# Minibinder replacements against Robertkochia ribonuclease Z

The target is ribonuclease Z from Robertkochia, possibly a single domain of it.

Target sequence: MIIDSNESTTLITQESISLPTFRERLTEAYSKFKNDNIIVNLLAFTGISAGDLMELHELAMDHLNSGKSFVIVNDSVNYDEVNNDLVVVPTVKEAYDLIEMDEIARDLDA

Starting binder: RLRREYFREKFRKIFITVSKRVKDPKKLEKLESKFNNLDDYFDNNPDMSFQEILKIIISFLKELKALLQ

Co-folded model of the target and the binder:
Amino acid sequence: MIIDSNESTTLITQESISLPTFRERLTEAYSKFKNDNIIVNLLAFTGISAGDLMELHELAMDHLNSGKSFVIVNDSVNYDEVNNDLVVVPTVKEAYDLIEMDEIARDLDA
Amino acid sequence: RLRREYFREKFRKIFITVSKRVKDPKKLEKLESKFNNLDDYFDNNPDMSFQEILKIIISFLKELKALLQ
Repeated sequence: MIIDSNESTTLITQESISLPTFRERLTEAYSKFKNDNIIVNLLAFTGISAGDLMELHELAMDHLNSGKSFVIVNDSVNYDEVNNDLVVVPTVKEAYDLIEMDEIARDLDA
Repeated sequence: RLRREYFREKFRKIFITVSKRVKDPKKLEKLESKFNNLDDYFDNNPDMSFQEILKIIISFLKELKALLQ
């Protein structure tokens, strides 16, 4: 798990391991970036199912409810099958763009 | 497809919320016209990539933020 924090956004890049193991590692490290927008780069995960991504659902919802973005990056999952609560985009660049949109929206609501 | 509609709905909600805070009627009319033109543009370009849509939306929101500052 590679953690790269820049201002208010933390990019987490994970090589292919089990999603339950990844969730455990993410939970253990969470205090380090709990106040940041989070991008979880899972491009190394090929053949992953939408059901597999549900392993991250609780953490993603808790983070979103705290007023920060949680964006998953993967380009092999079937997007039509992904739970509507999860935000999955195909590239890291689109994840940063979406976070920029979310940040502007939050600033406008303030 | 679902991604495209998700971000268009999010964009529409942001615009509605923020437009209520614009006091100058002439500025509001210009913003509403520009928003409607973008919404029509997205409808008329169904092959537009997700990234292209996001860039256009972000550009508009930055303009809106600058106007309210």

All structures and effects on binding described here are computed, not measured in an experiment.

## Design 1

With p.Lys10Phe/p.Ile14Leu/p.Gln51His/p.Lys65Tyr in the binder, computed binding goes down relative to the starting design, the current lead. The model cannot place this variant reliably. Losing the salt bridges from Lys10 and Lys65 to target Asp102 and Asp107 may contribute, but no single replacement can be blamed.

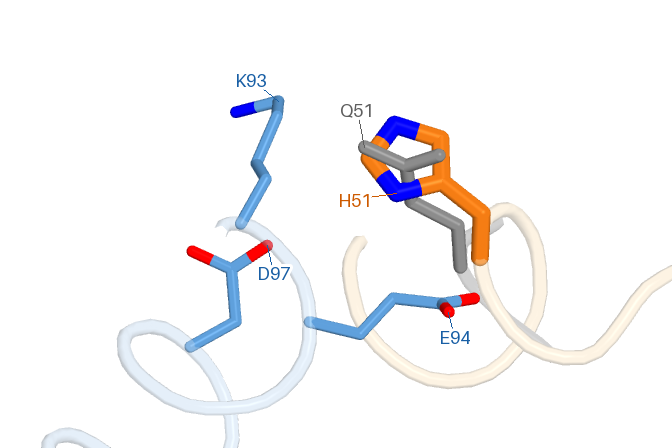
The p.Gln51His replacement near target Lys93, Glu94 and Asp97, with the old side chain gray, the new one orange and target residues blue. Each close-up shows one of several predicted models, with close polar atoms joined by dashes; some don't hold up in repeat predictions, and the text doesn't count them.

## Design 2

The pair p.Arg21Tyr/p.Leu68Tyr comes out behind in the prediction. In the lead, Arg21 hydrogen-bonds to the backbone of target Leu108, which Leu68 only grazes. Rigid aromatic rings may fit poorly here, though no dependable pose shows this.

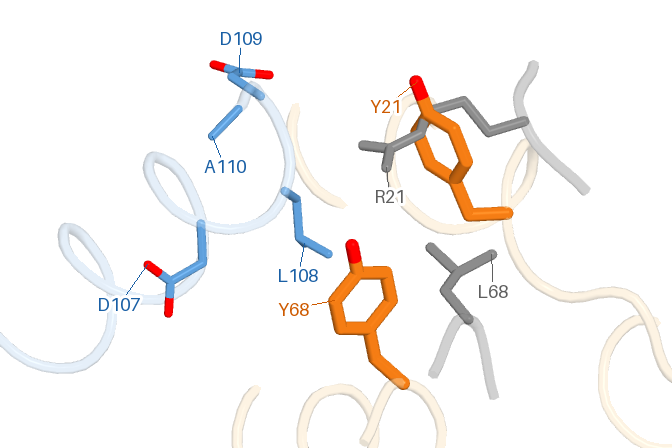
Both tyrosine replacements, at 21 and 68, beside target Asp107 through Ala110.

## Design 3

The modelled interface deteriorates with p.Lys10Asn/p.Val18Phe, and the binding mode becomes uncertain. Asparagine is short and neutral, so it probably cannot match lysine's packing on target Met101 and pairing with Asp102. Phenylalanine also adds bulk where Val18 meets target Leu108.

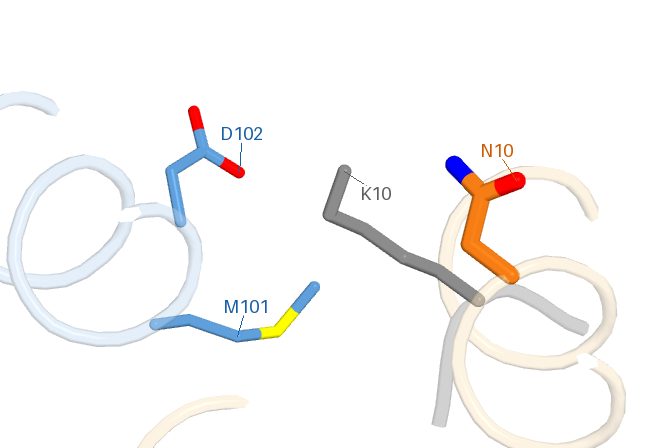
The p.Lys10Asn replacement with target Met101 and Asp102.

## Design 4

By the model, p.Tyr6Asn/p.Phe11Trp/p.Leu54Ile/p.Ile58Tyr is less likely to bind. The lead's Leu54 and Ile58, in helix 3, rest against target Asp97, while Tyr6 and Phe11 make little or no contact. Reshaping helix 3's contact face could be responsible, but there is no trustworthy complex to inspect.

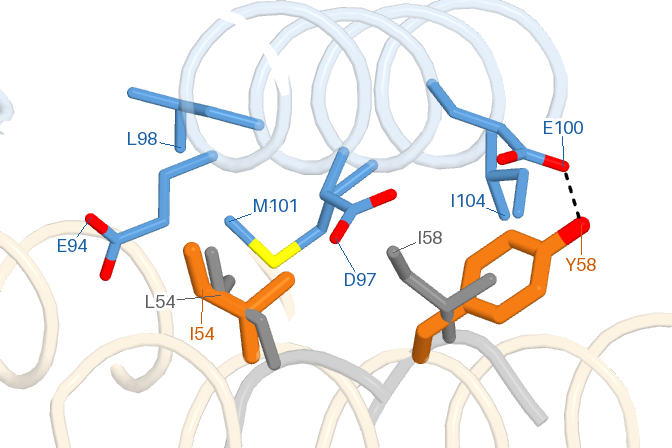
The p.Leu54Ile/p.Ile58Tyr replacements near target Asp97, Glu100 and Met101.

## Design 5

Computed binding stays about level with p.Ile14Val/p.Leu68Glu, so the lead is unchanged. Val14 keeps isoleucine's contact with target Ala105 and adds Leu108, which Glu68 also packs against. Extra contacts alone do not guarantee a gain.

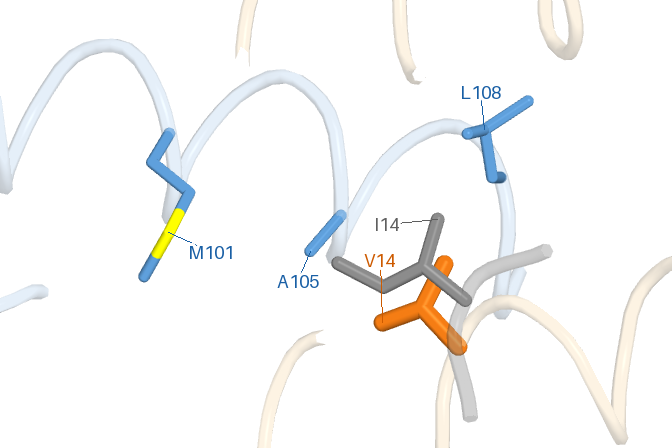
The p.Ile14Val replacement with target Met101, Ala105 and Leu108.

## Design 6

The combination p.Lys10Leu/p.Arg21Met is predicted to destabilize the complex, and no convincing arrangement emerges. Both new side chains can pack, but neither can supply the old polar links to target Asp102 and the Leu108 backbone, which may explain the decline.

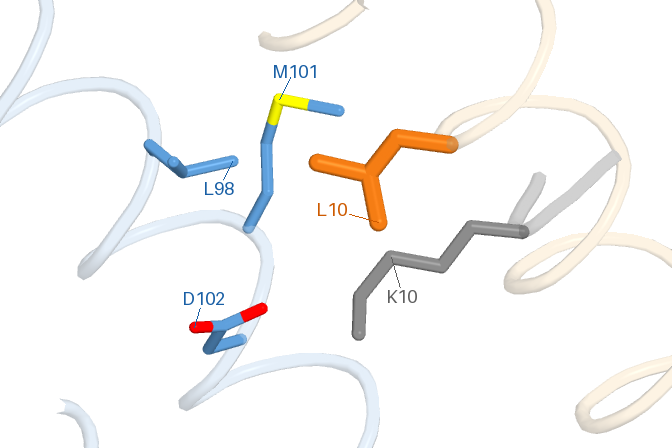
The p.Lys10Leu replacement with target Leu98, Met101 and Asp102.

## Design 7

With p.Leu2Lys/p.Arg21Ile/p.Gln51Leu/p.Lys55Glu, the binder comes out behind in the prediction. Glu55 should relieve the like-charge encounter with target Lys93, but it brings an acid near target Asp97. Arg21's hydrogen-bonding side chain is also gone. The placement is too uncertain to separate these effects.

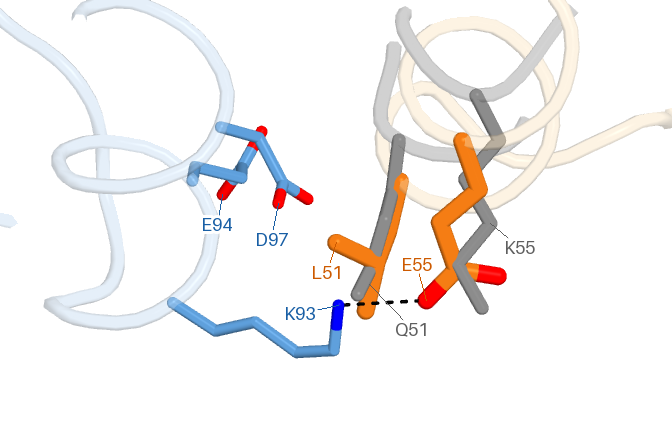
The p.Gln51Leu/p.Lys55Glu replacements near target Lys93, Glu94 and Asp97.

## Design 8

Computed binding drops with p.Phe7Lys/p.Phe50Tyr/p.Ile58Val/p.Leu61Gln, which has no well-defined docking position. In the lead, Phe7 covers target Leu98, and Leu61 covers Met101 and Ile104. Putting charged or polar groups against these hydrophobic residues is a plausible cause.

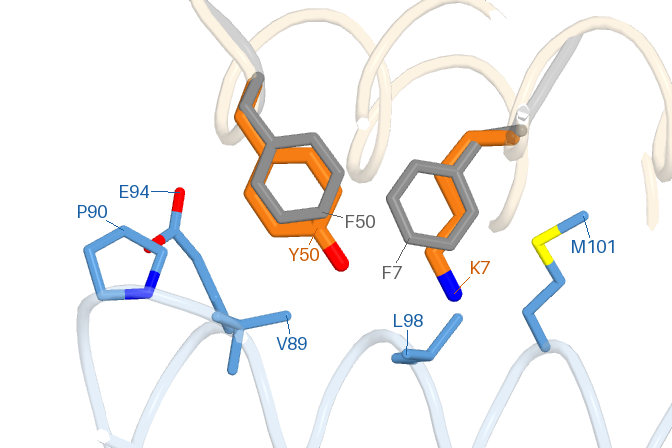
The p.Phe50Tyr/p.Phe7Lys replacements, laid onto the earlier design's pose, near target Val89, Pro90, Glu94 and Leu98.

## Design 9

The modelled interface improves with p.Leu2Lys/p.Arg3Met, which becomes the current lead. Both old residues merely brush the target. Lys2 now packs on target Asp80 and hydrogen-bonds to its backbone, while Met3 and the unchanged Tyr6 settle on strand residue Val87. Methionine's flexible, nonpolar chain seems suited to that surface. Since p.Leu2Lys also appears in design 7, its effect may depend on the accompanying replacements.

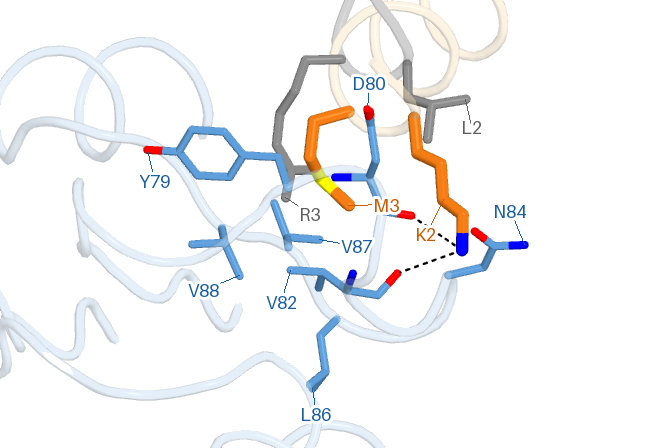
The p.Arg3Met/p.Leu2Lys replacements near target Asp80, Val82 and Val87.

## Design 10

The set p.Ile14Thr/p.Thr17Ile/p.Phe50Tyr/p.Lys55Gln is predicted to stabilize the complex and takes over as lead. Thr14 touches target Leu108 as well as Ala105, Ile17 packs on Asp109, and Gln55 hydrogen-bonds to Asp97 where lysine had no lasting contact. Tyr50 keeps target Pro90 and Glu94 but loses Tyr79 and Val89. The gain belongs to the group, though it suggests Tyr50 alone was not design 8's problem.

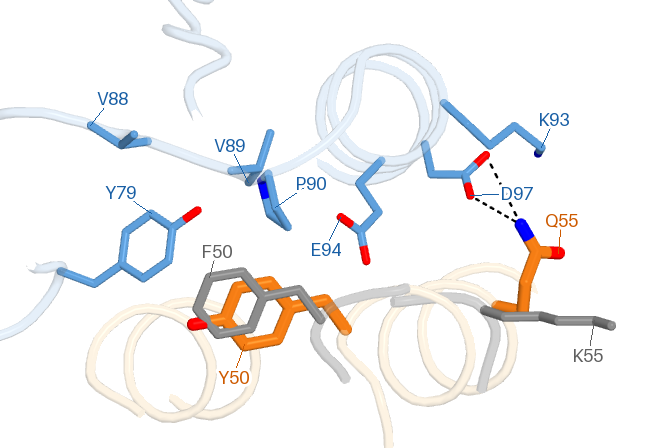
The p.Phe50Tyr/p.Lys55Gln replacements near target Val89, Pro90, Glu94 and Asp97.

## Design 11

Computed binding goes up with p.Arg12Glu/p.Lys65Gln, and both are carried forward. Gln65 gives up the salt bridge to target Asp107 but packs on Ile104 as well as Leu108, so that bridge appears dispensable. Binder Tyr6 gains packing on target Met101 and a hydrogen bond to Asp102. Position 12 has no steady target contact before or after, so any contribution is probably indirect.

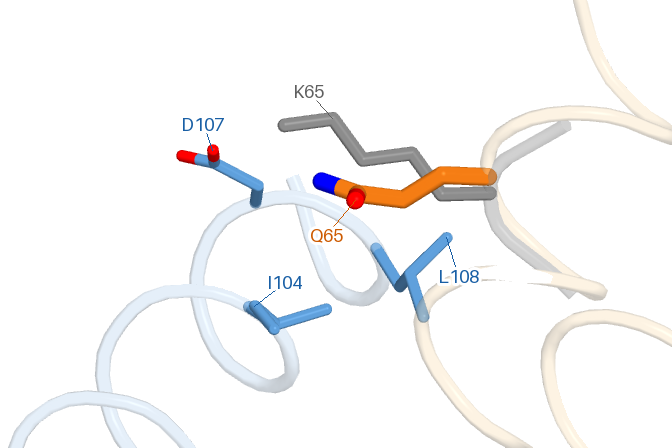
The p.Lys65Gln replacement with target Ile104, Asp107 and Leu108.

## Design 12

The modelled interface deteriorates sharply with p.Tyr50Pro/p.Ile57Met. Tyr50 lies across target Val89, Pro90 and Glu94 in the lead, whereas proline only skims Glu94. Binder Tyr6 also loses its hold on target Met101 and Asp102. Met57 preserves the packing on Met101, making the missing aromatic ring the likelier cause.

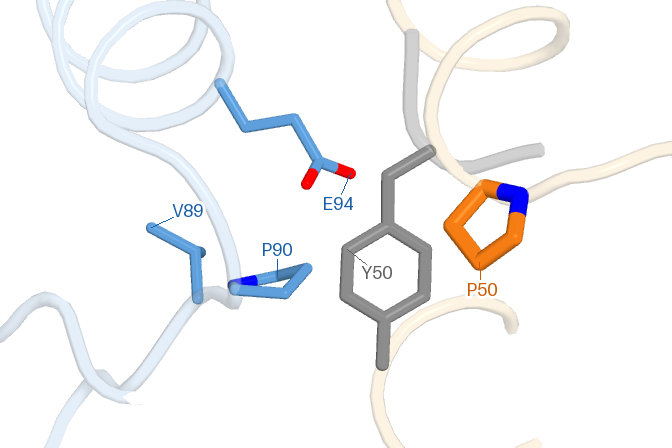
The p.Tyr50Pro replacement with target Val89, Pro90 and Glu94.

## Design 13

With p.Phe7Tyr/p.Arg21Lys, the binder comes out ahead in the prediction and becomes the current lead. Tyr7 retains the ring's packing on target Leu98 and Met101 and adds a hydrogen bond to Glu94. Lys21, still long and cationic, bonds to the backbone of target Ala110 as well as Leu108. Both plausibly help by adding a polar link while preserving existing contacts. Binder Arg1 also engages target Tyr79 and Asn84, as Lys2 lets go of Val82 and Asn84.

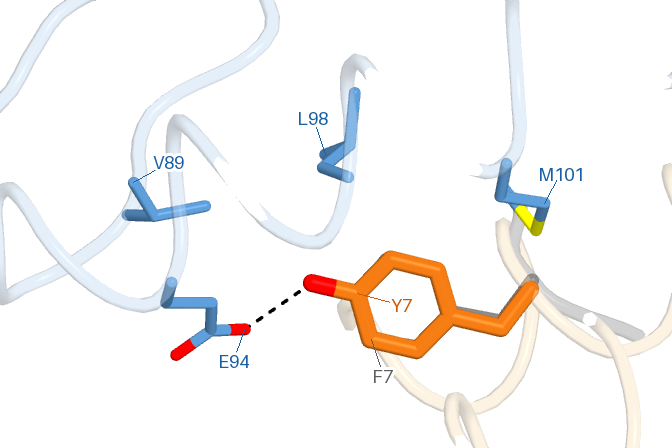
The p.Phe7Tyr replacement with target Val89, Glu94, Leu98 and Met101.

## Design 14

Computed binding falls steeply with p.Tyr6Gln/p.Phe15Leu. Tyr6 spans target Val87, Leu98 and Met101 and hydrogen-bonds to Asp102, but glutamine manages only a faint touch on Leu86. That loss probably dominates. Position 15 has no steady target contact, although an effect on the binder's fold is possible.

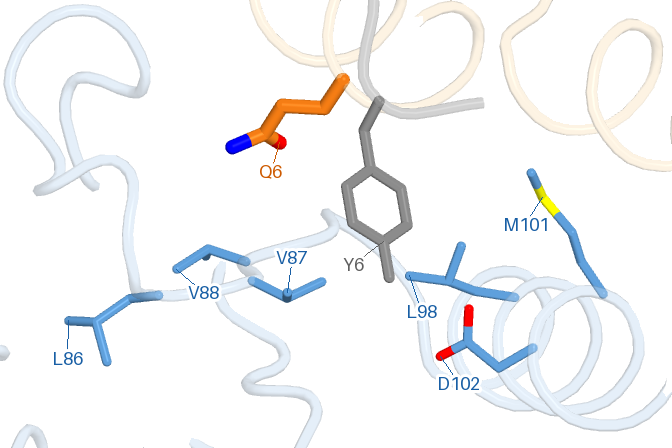
The p.Tyr6Gln replacement near target Val87, Leu98, Met101 and Asp102.

## Design 15

The model makes p.Arg1Ser/p.Glu12Leu/p.Ile57Val/p.Gln65Leu less likely to bind than the lead. Ser1 loses arginine's contacts with target Tyr79 and Asn84. Leu65 still packs on target Ile104 and Leu108 but cannot make the hydrogen bond to Asp107 that Gln65 has in the lead. Val57 stays on target Met101 and Leu12 stays clear, so the lost polar contacts are the likelier explanation.

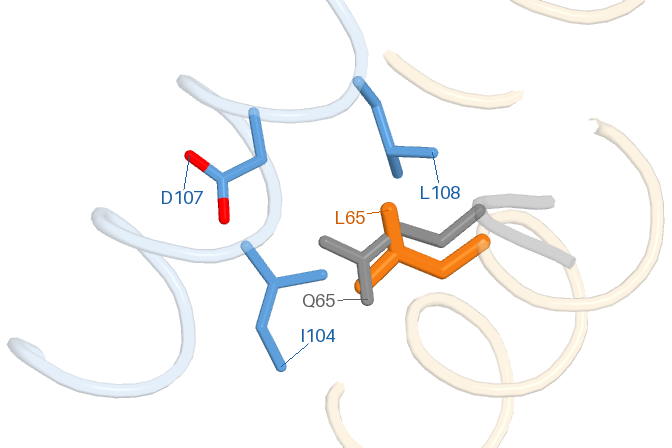
The p.Gln65Leu replacement with target Ile104, Asp107 and Leu108.

## Design 16

The pair p.Glu9Gln/p.Gln51Gly is predicted to destabilize the complex severely. Local contacts do not explain this: position 9 makes no steady ones, and position 51 only grazes target Lys93 before and Glu94 after. Glycine may weaken helix 3. Binder Arg1 also loses target Tyr79 and Asn84.

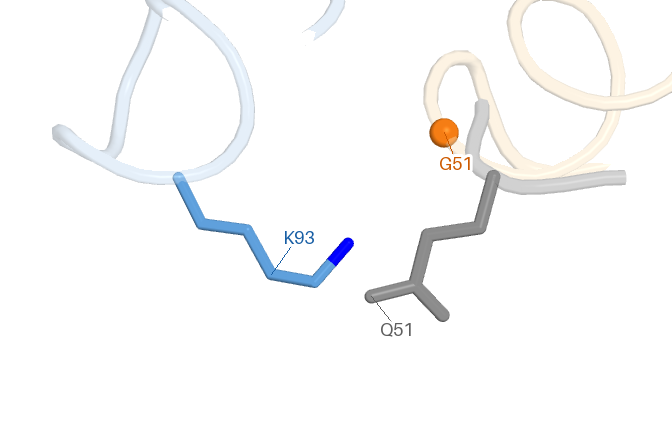
The p.Gln51Gly replacement near target Lys93.

## What this target wants

Design 13, which includes the replacements from designs 9, 10 and 11, is the best overall. Its predicted binding is far better than the start's, and its interface is modelled with confidence.

Final binder: RKMREYYREKFEKTFIIVSKKVKDPKKLEKLESKFNNLDDYFDNNPDMSYQEILQIIISFLKELQALLQ

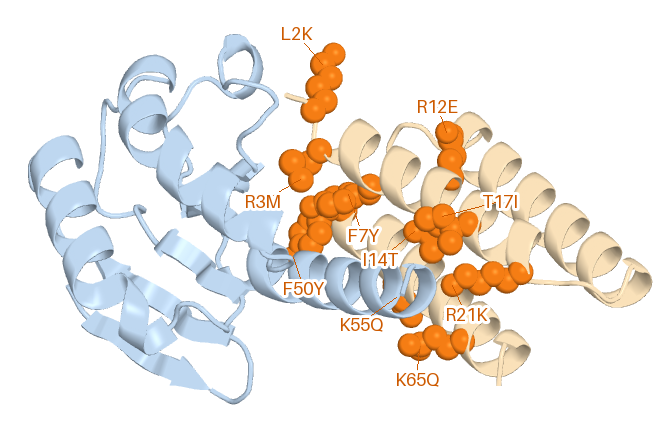
The final complex, with the target pale blue, the binder pale orange and side chains that differ from the start as orange spheres.

The predictions favor covering the target's hydrophobic Leu98, Met101, Ile104, Ala105 and Leu108 while meeting the nearby acids with polar tips. In binder helix 1, tyrosines at 6 and 7 do both, and Lys10 pairs with target Asp102. Met3 covers target Val87 and Val89, while compact side chains at 14 and 18 sit on Leu108. At either end, long cationic Arg1 and Lys21 hydrogen-bond to target backbone.

In helix 3, the model favors an aromatic ring at 50 and aliphatic side chains at 54, 57, 58, 61 and 64. Lys62 pairs with target Glu100, and Gln65 combines packing with a hydrogen bond to Asp107.

The predictions argue against removing the rings at 6, 7 or 50, losing the positive charge at 10 or 21, making 61 polar, or putting glycine at 51. Every replacement was tested alongside others, so these preferences for individual positions remain inferences.